# Side chains at the interface of a minibinder and a YopX domain protein

The starting design was a 90-residue minibinder directed at a YopX protein domain-containing protein.

Target sequence: MNLQIGNKKVTPGQWIVCEMEDGPQITQVEKVIKDTINNKVELWGHWQSKGSIKGDWGCNHIEKCRFATAVEIDDEGWREVFRRKGRIPGQFKTGDWVSDDVYALTVMHQTGNIVTVGIINSNQTYEVAAENLEPLFFKEDMAG

Starting design: MRLRLLERIKELLPDITFNPSNPFFAAVIIVLIIIILKGRYENSKDKFTFTLDGKTEEVDVEIIYDGDTVTVKPTHKGETETVTFKLKKQ

All structures were computer models, and every effect on binding was predicted from them, not measured.

The binder's first helix set R4 between target D74 and E134, with L5 and L6 against target L136 and F137. The following loop reached target M142. The second helix lay across target F137, W97, I120 and residues 101–104, while binder T49, in the first strand, hydrogen-bonded to target N121.

## The two helices

The first mutant combined F25I and I33Y in the second helix, where F25 had touched target F137 and I33 had touched target A104. Predicted binding was reduced relative to the starting design, which remained the incumbent, the best design so far. The mutant could not be placed reliably. Tyrosine may have been too bulky beside target A104, but neither replacement was tested alone.

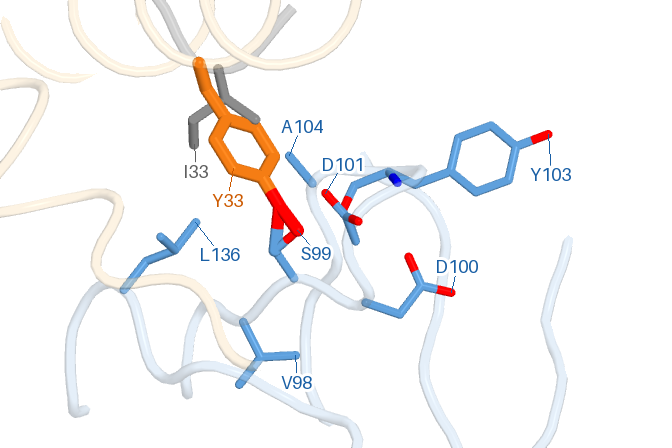
I33Y near target Y103, A104 and L136, with the old side chain gray, the new one orange and target residues blue. The close-ups each come from a single predicted structure, whose polar contacts are dashed; the discussion ignores those that don't recur across predictions.

R4K and L5F changed the first helix. R4 had formed salt bridges with target D74 and E134, and L5 had rested on target L136. The pair reduced predicted binding. With no dependable model of the complex, the cause stayed uncertain, though lysine offers fewer hydrogen bonds than arginine and phenylalanine needs more room than leucine.

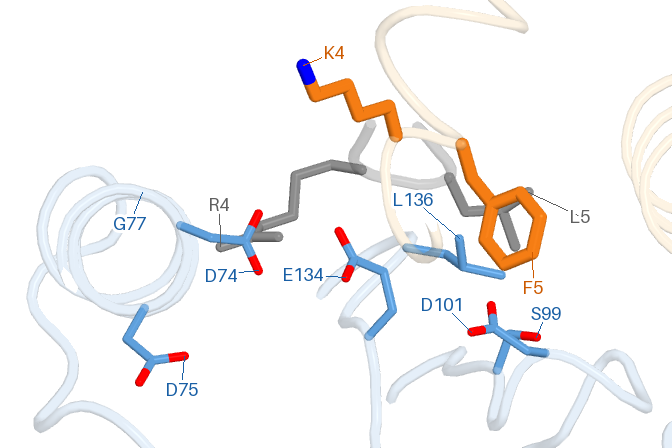
R4K and L5F laid onto the earlier pose, near target D74, E134 and L136.

L6R replaced the first-helix leucine that lay against target F137. Predicted binding was greatly improved, and this mutant became the incumbent. R6 touched target V81, hydrogen-bonded through its backbone to target E134, and bonded to the backbone of target L136. Nearby, binder R2 gained contact with target D75, and binder L3 with target W78 and P135. Arginine, with its long nonpolar stem and polar tip, apparently helped seat the whole N-terminal segment.

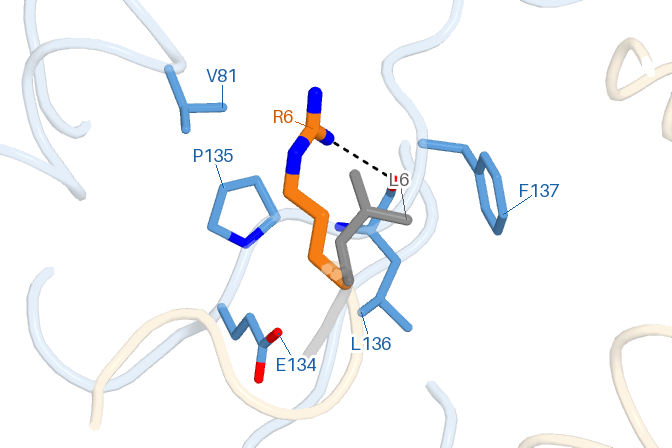
L6R beside target V81, E134, L136 and F137.

The next mutant carried L3I and R6Q. L3, in the N-terminal loop, had nestled among target W78, V81 and P135, while R6 had linked target V81, E134 and L136. Predicted binding was reduced. Q6 kept a hydrogen bond to the target L136 backbone but lost V81, and I3 only grazed target E134. Either isoleucine's different branching or glutamine's shorter reach could have loosened the segment.

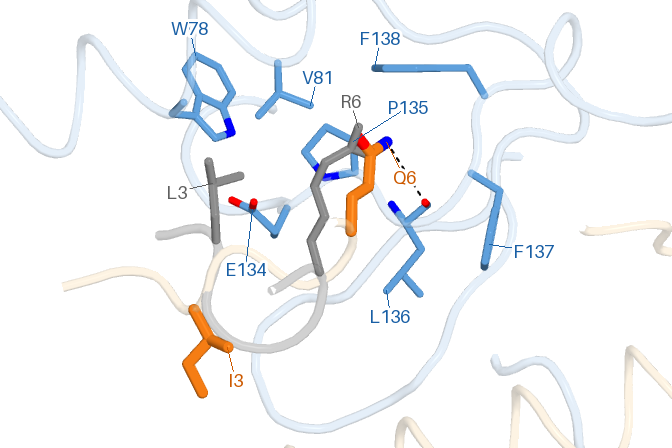
L3I and R6Q near target W78, V81, E134 and L136.

## The first strand and its neighbors

R6D came with F50Y, changing the same arginine and a strand residue that had just brushed target N121. Together they reduced predicted binding. D6 traded the arginine's contacts for a salt bridge with target R84, Y50 met target I120, and the salt bridge from binder R2 moved from target D75 to D74. The new interactions seemingly did not repay the losses.

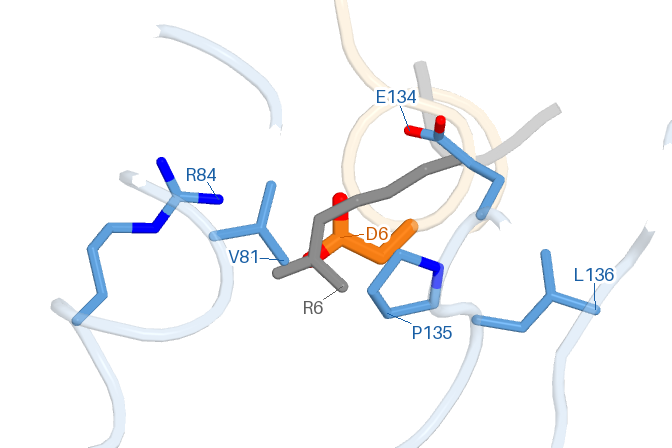
R6D with target V81, R84 and E134.

F48L shortened a strand residue lying on target N121, and K88P changed a loop residue with no lasting target contact. Predicted binding improved, and both were carried forward. L48 made only glancing contact with target N121, but binder R6 gained packing against target P135 and L136, and binder D53 reached target A143. The benefit may have come from a shift in seating, caused by either replacement.

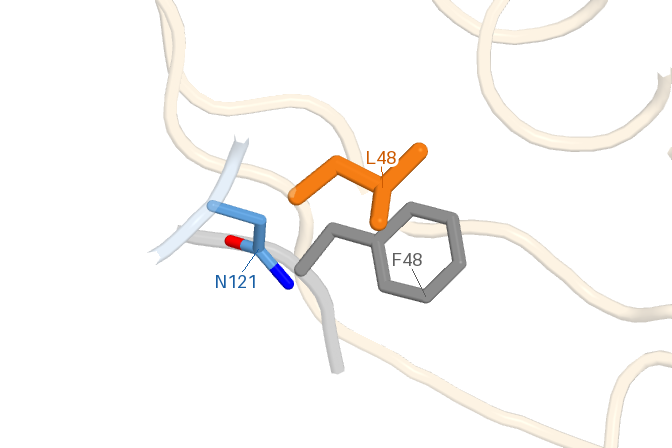
F48L beside target N121.

## The loops and the hydrophobic face

P20R and S21Q altered the loop between the helices. Both old residues had contacted target M142, and P20 also met target F137. Predicted binding was sharply reduced, and no reliable arrangement emerged. Proline's rigid, nonpolar ring plausibly suited this greasy patch better than a flexible, charged arginine, although S21Q may have contributed.

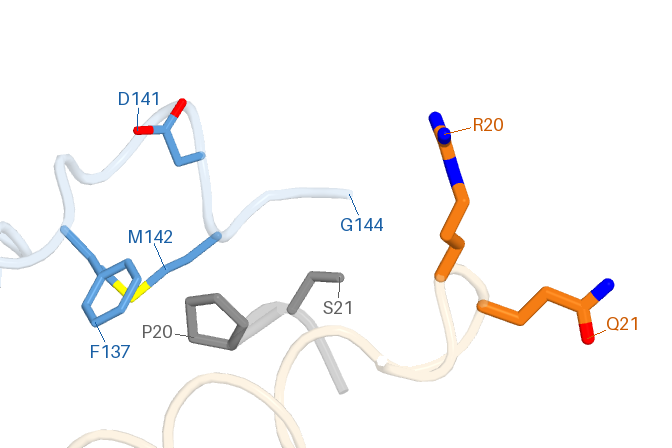
P20R and S21Q laid onto the earlier pose, near target F137 and M142.

Another mutant paired L3K with I29V. L3 had sat against target G77, W78 and V81, and I29, in the second helix, against target F137. The result was a large reduction in predicted binding. V29 still reached target F137, whereas K3 held no stable contact, which pointed toward the lysine.

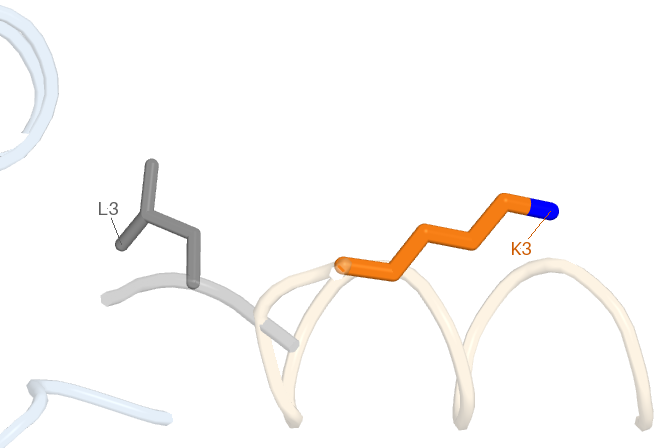
L3K, with the old binder laid onto the new pose.

L3K was then made alone, removing the same leucine from the target helix. This too greatly reduced predicted binding, so I29V was not needed for a large loss. K3 again found no lasting partner, binder R2 lost packing against target D75, and binder R4 lost a salt bridge to target D101. Leucine probably anchored its neighbors from a nonpolar site where a charge would be costly to bury.

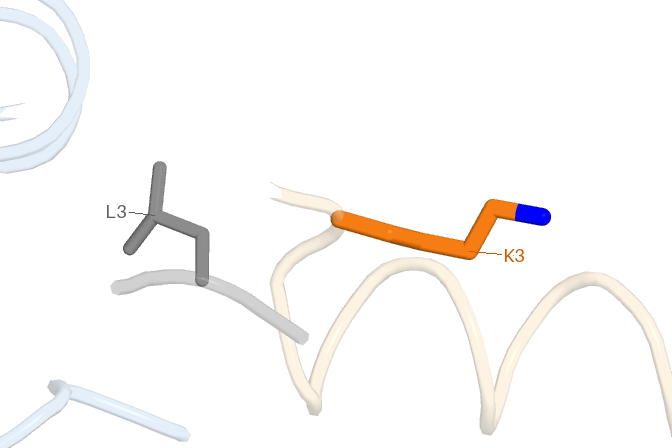
L3K alone, with the old binder superimposed on the new pose.

L5K and I9K put lysines in the first helix. L5 had contacted target E134 and L136, and I9 had leaned on target F137. Predicted binding was strongly reduced. The mutant's position was too uncertain to assign contacts, but charged groups were likely poor partners for the target's leucine and phenylalanine.

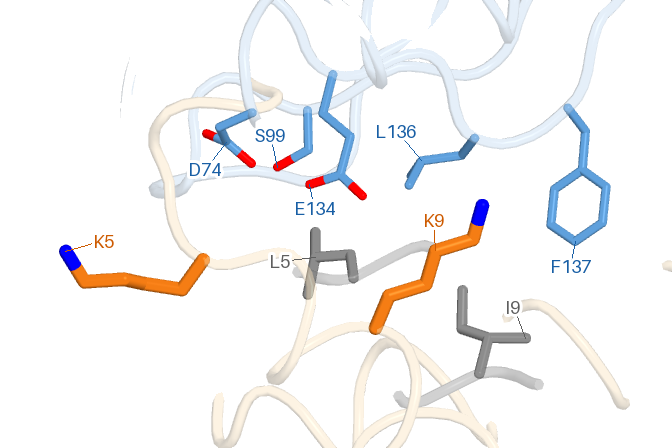
L5K and I9K laid onto the earlier pose, near target E134, L136 and F137.

F25L and I36L changed second-helix residues that had no persistent target contact in the incumbent. They improved predicted binding, giving a new incumbent. Neither leucine engaged the target steadily. Elsewhere, binder L3, N19 and P20 gained contact with target P135, F137 and W97, respectively, while binder R6 lost some contact with target P135 and L136. The contacts gave no clear explanation, and the effect was presumably indirect.

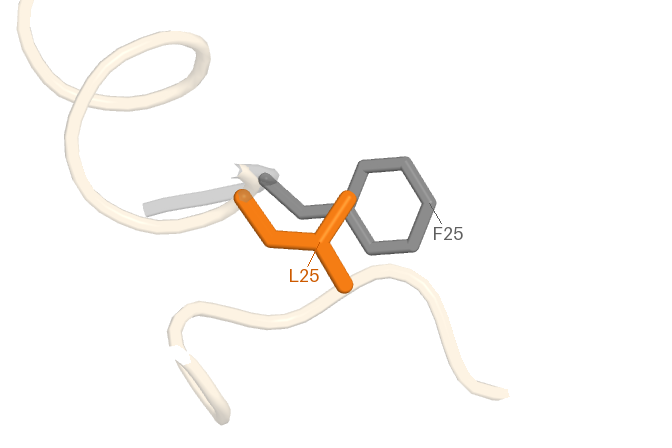
F25L, with no target residue close enough to be drawn.

L3K was next combined with L48F. L3 had touched target G77, W78, V81 and P135, and L48 now rested on target N121. Predicted binding was reduced by a wide margin. F48 kept the contact with target N121, but K3 was disengaged and binder R2 lost contacts with target D74 and D75. Given its effect alone, lysine was the likelier cause.

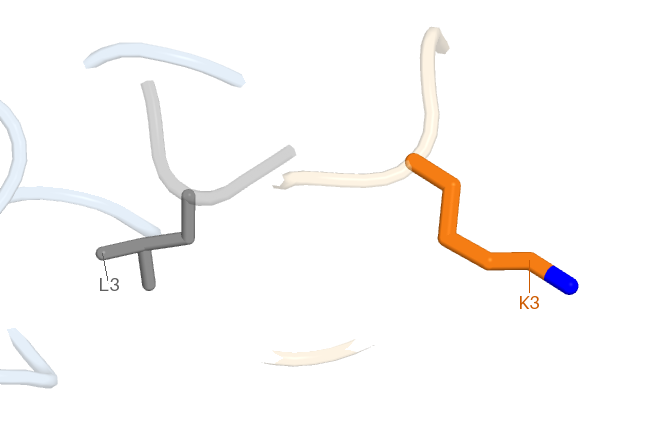
L3K in this mutant, with the old binder laid onto the new pose.

## Along the target's strands and acidic patches

R6L and L48F restored two starting residues. R6 had engaged target V81, E134 and L136, and L48 had touched target N121. A large reduction in predicted binding followed. L6 returned to target F137 without the arginine's hydrogen bonds, binder R2 and L3 lost contacts, and F48 stayed on target N121. This mirrored L6R, supporting the idea that arginine organized the N-terminus.

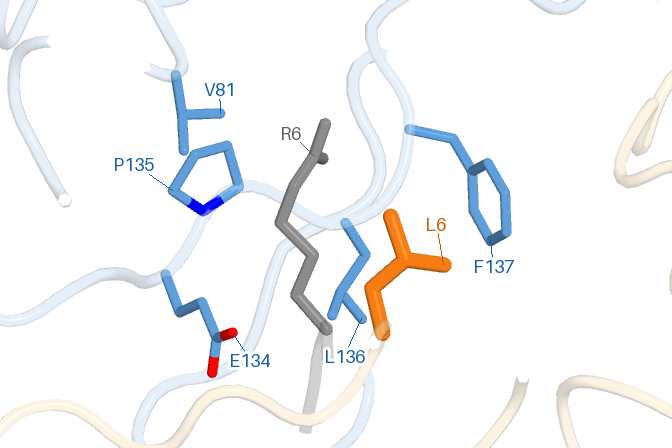
R6L near target V81, L136 and F137.

I33L changed the branching of a second-helix residue lying against target A104 and L136. Predicted binding was essentially unchanged, and the incumbent kept I33. Leucine reached the same partners, suggesting that the site accepted either aliphatic shape at this size.

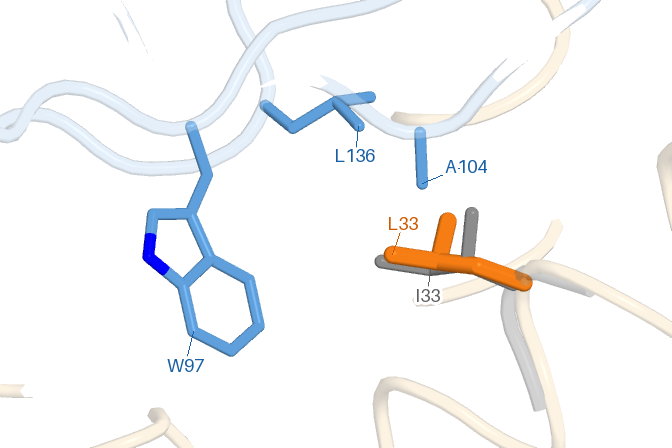
I33L among target W97, A104 and L136.

R6M and I9F replaced the arginine spanning target V81, E134 and L136 and the isoleucine on target F137. This mutant showed reduced predicted binding. F9 still met target F137. M6 kept the backbone hydrogen bond to target E134 and lay against L136, but lost the V81 contact and the bond to the L136 backbone. Methionine may have mimicked arginine's stem without supplying its tip, though I9F could share the blame.

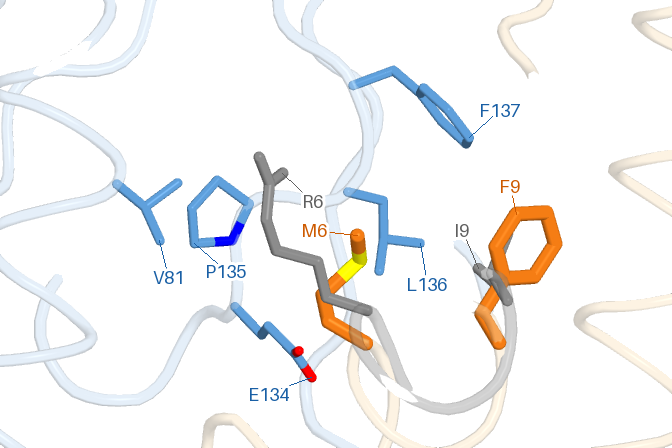
R6M and I9F beside target E134, L136 and F137.

R6Y exchanged that arginine alone for an aromatic residue. Predicted binding was reduced. Y6 lay against target L136 with neither hydrogen bond, and binder R2 lost contacts with target D74 and D75. A rigid ring apparently could not reproduce arginine's flexible reach and bonding.

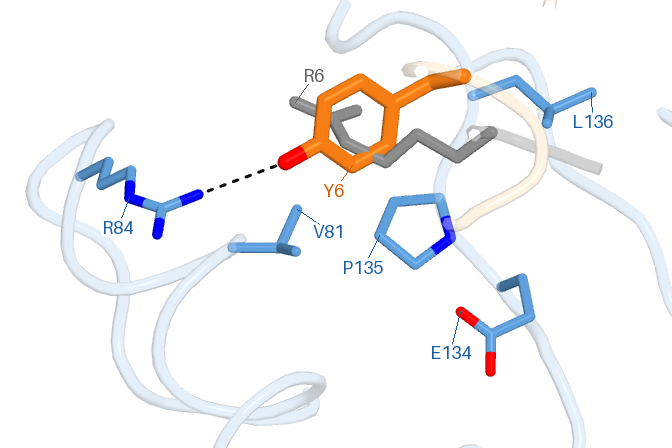
R6Y near target V81, E134 and L136.

R2S and L37V shortened two side chains. R2 had formed a salt bridge with target D75 and also contacted target D74, W78 and E131. L37, in the second helix, had covered target residues 101–104. Predicted binding was greatly reduced. S2 had no steady partner, binder L3 slipped off target W78, V81 and P135, and V37 no longer reached target Y103 or A104. Lost reach at either position could have been responsible.

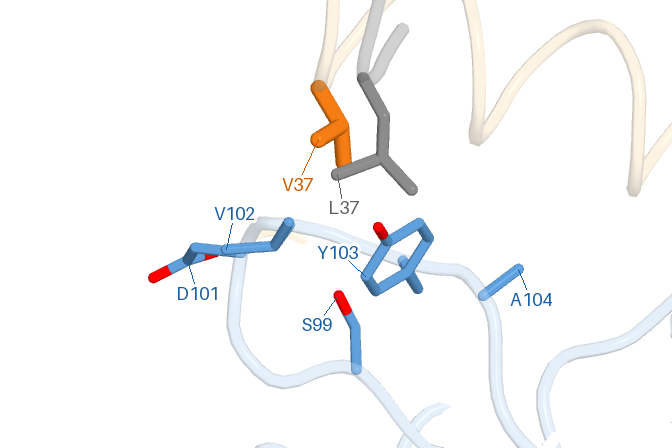
L37V beside target D101, V102, Y103 and A104.

## What this target wants from a binder

The best design carried L6R, F25L, I36L, F48L and K88P. Its interface was modelled with confidence, and its predicted binding was greatly improved over the start.

Final design: MRLRLRERIKELLPDITFNPSNPFLAAVIIVLIIILLKGRYENSKDKLTFTLDGKTEEVDVEIIYDGDTVTVKPTHKGETETVTFKLPKQ

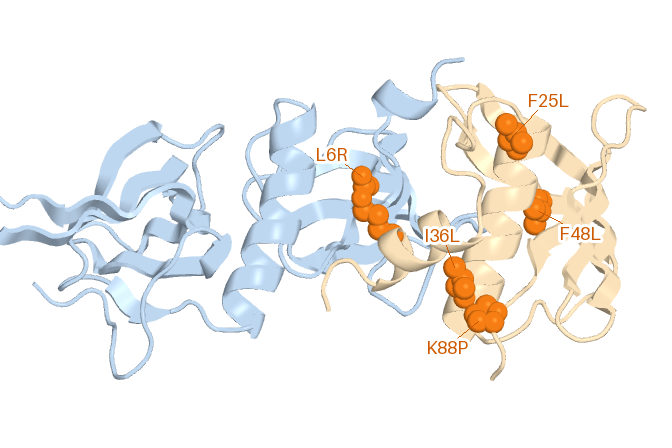
The final complex, with the target pale blue, the binder pale orange and side chains that differ from the start as orange spheres.

The predictions favor an N-terminal segment seated between the target helix at D74–V81 and the target strand at E134–F137. The clearest preferences, each isolated by a single replacement, are arginine at binder position 6, combining packing with hydrogen bonds, and leucine at position 3, against target W78 and V81. Binder R2 and R4 supply positive charges for target D75 and D101, although they were changed only alongside other residues.

The rest of the modelled interface is largely nonpolar. Binder L5, I9, P20, I29 and I33 cover target W97, A104, L136, F137 and M142, with leucine also acceptable at position 33, and binder L37 spans target residues 101–104. The leucines at binder positions 25, 36 and 48 and the proline at 88 were favored only as members of pairs.

The predictions argue against lysine at binder position 3 and against giving up R6. With less certainty about the individual positions, they also disfavor charges at 5, 9 and 20 and shorter side chains at 2 and 37.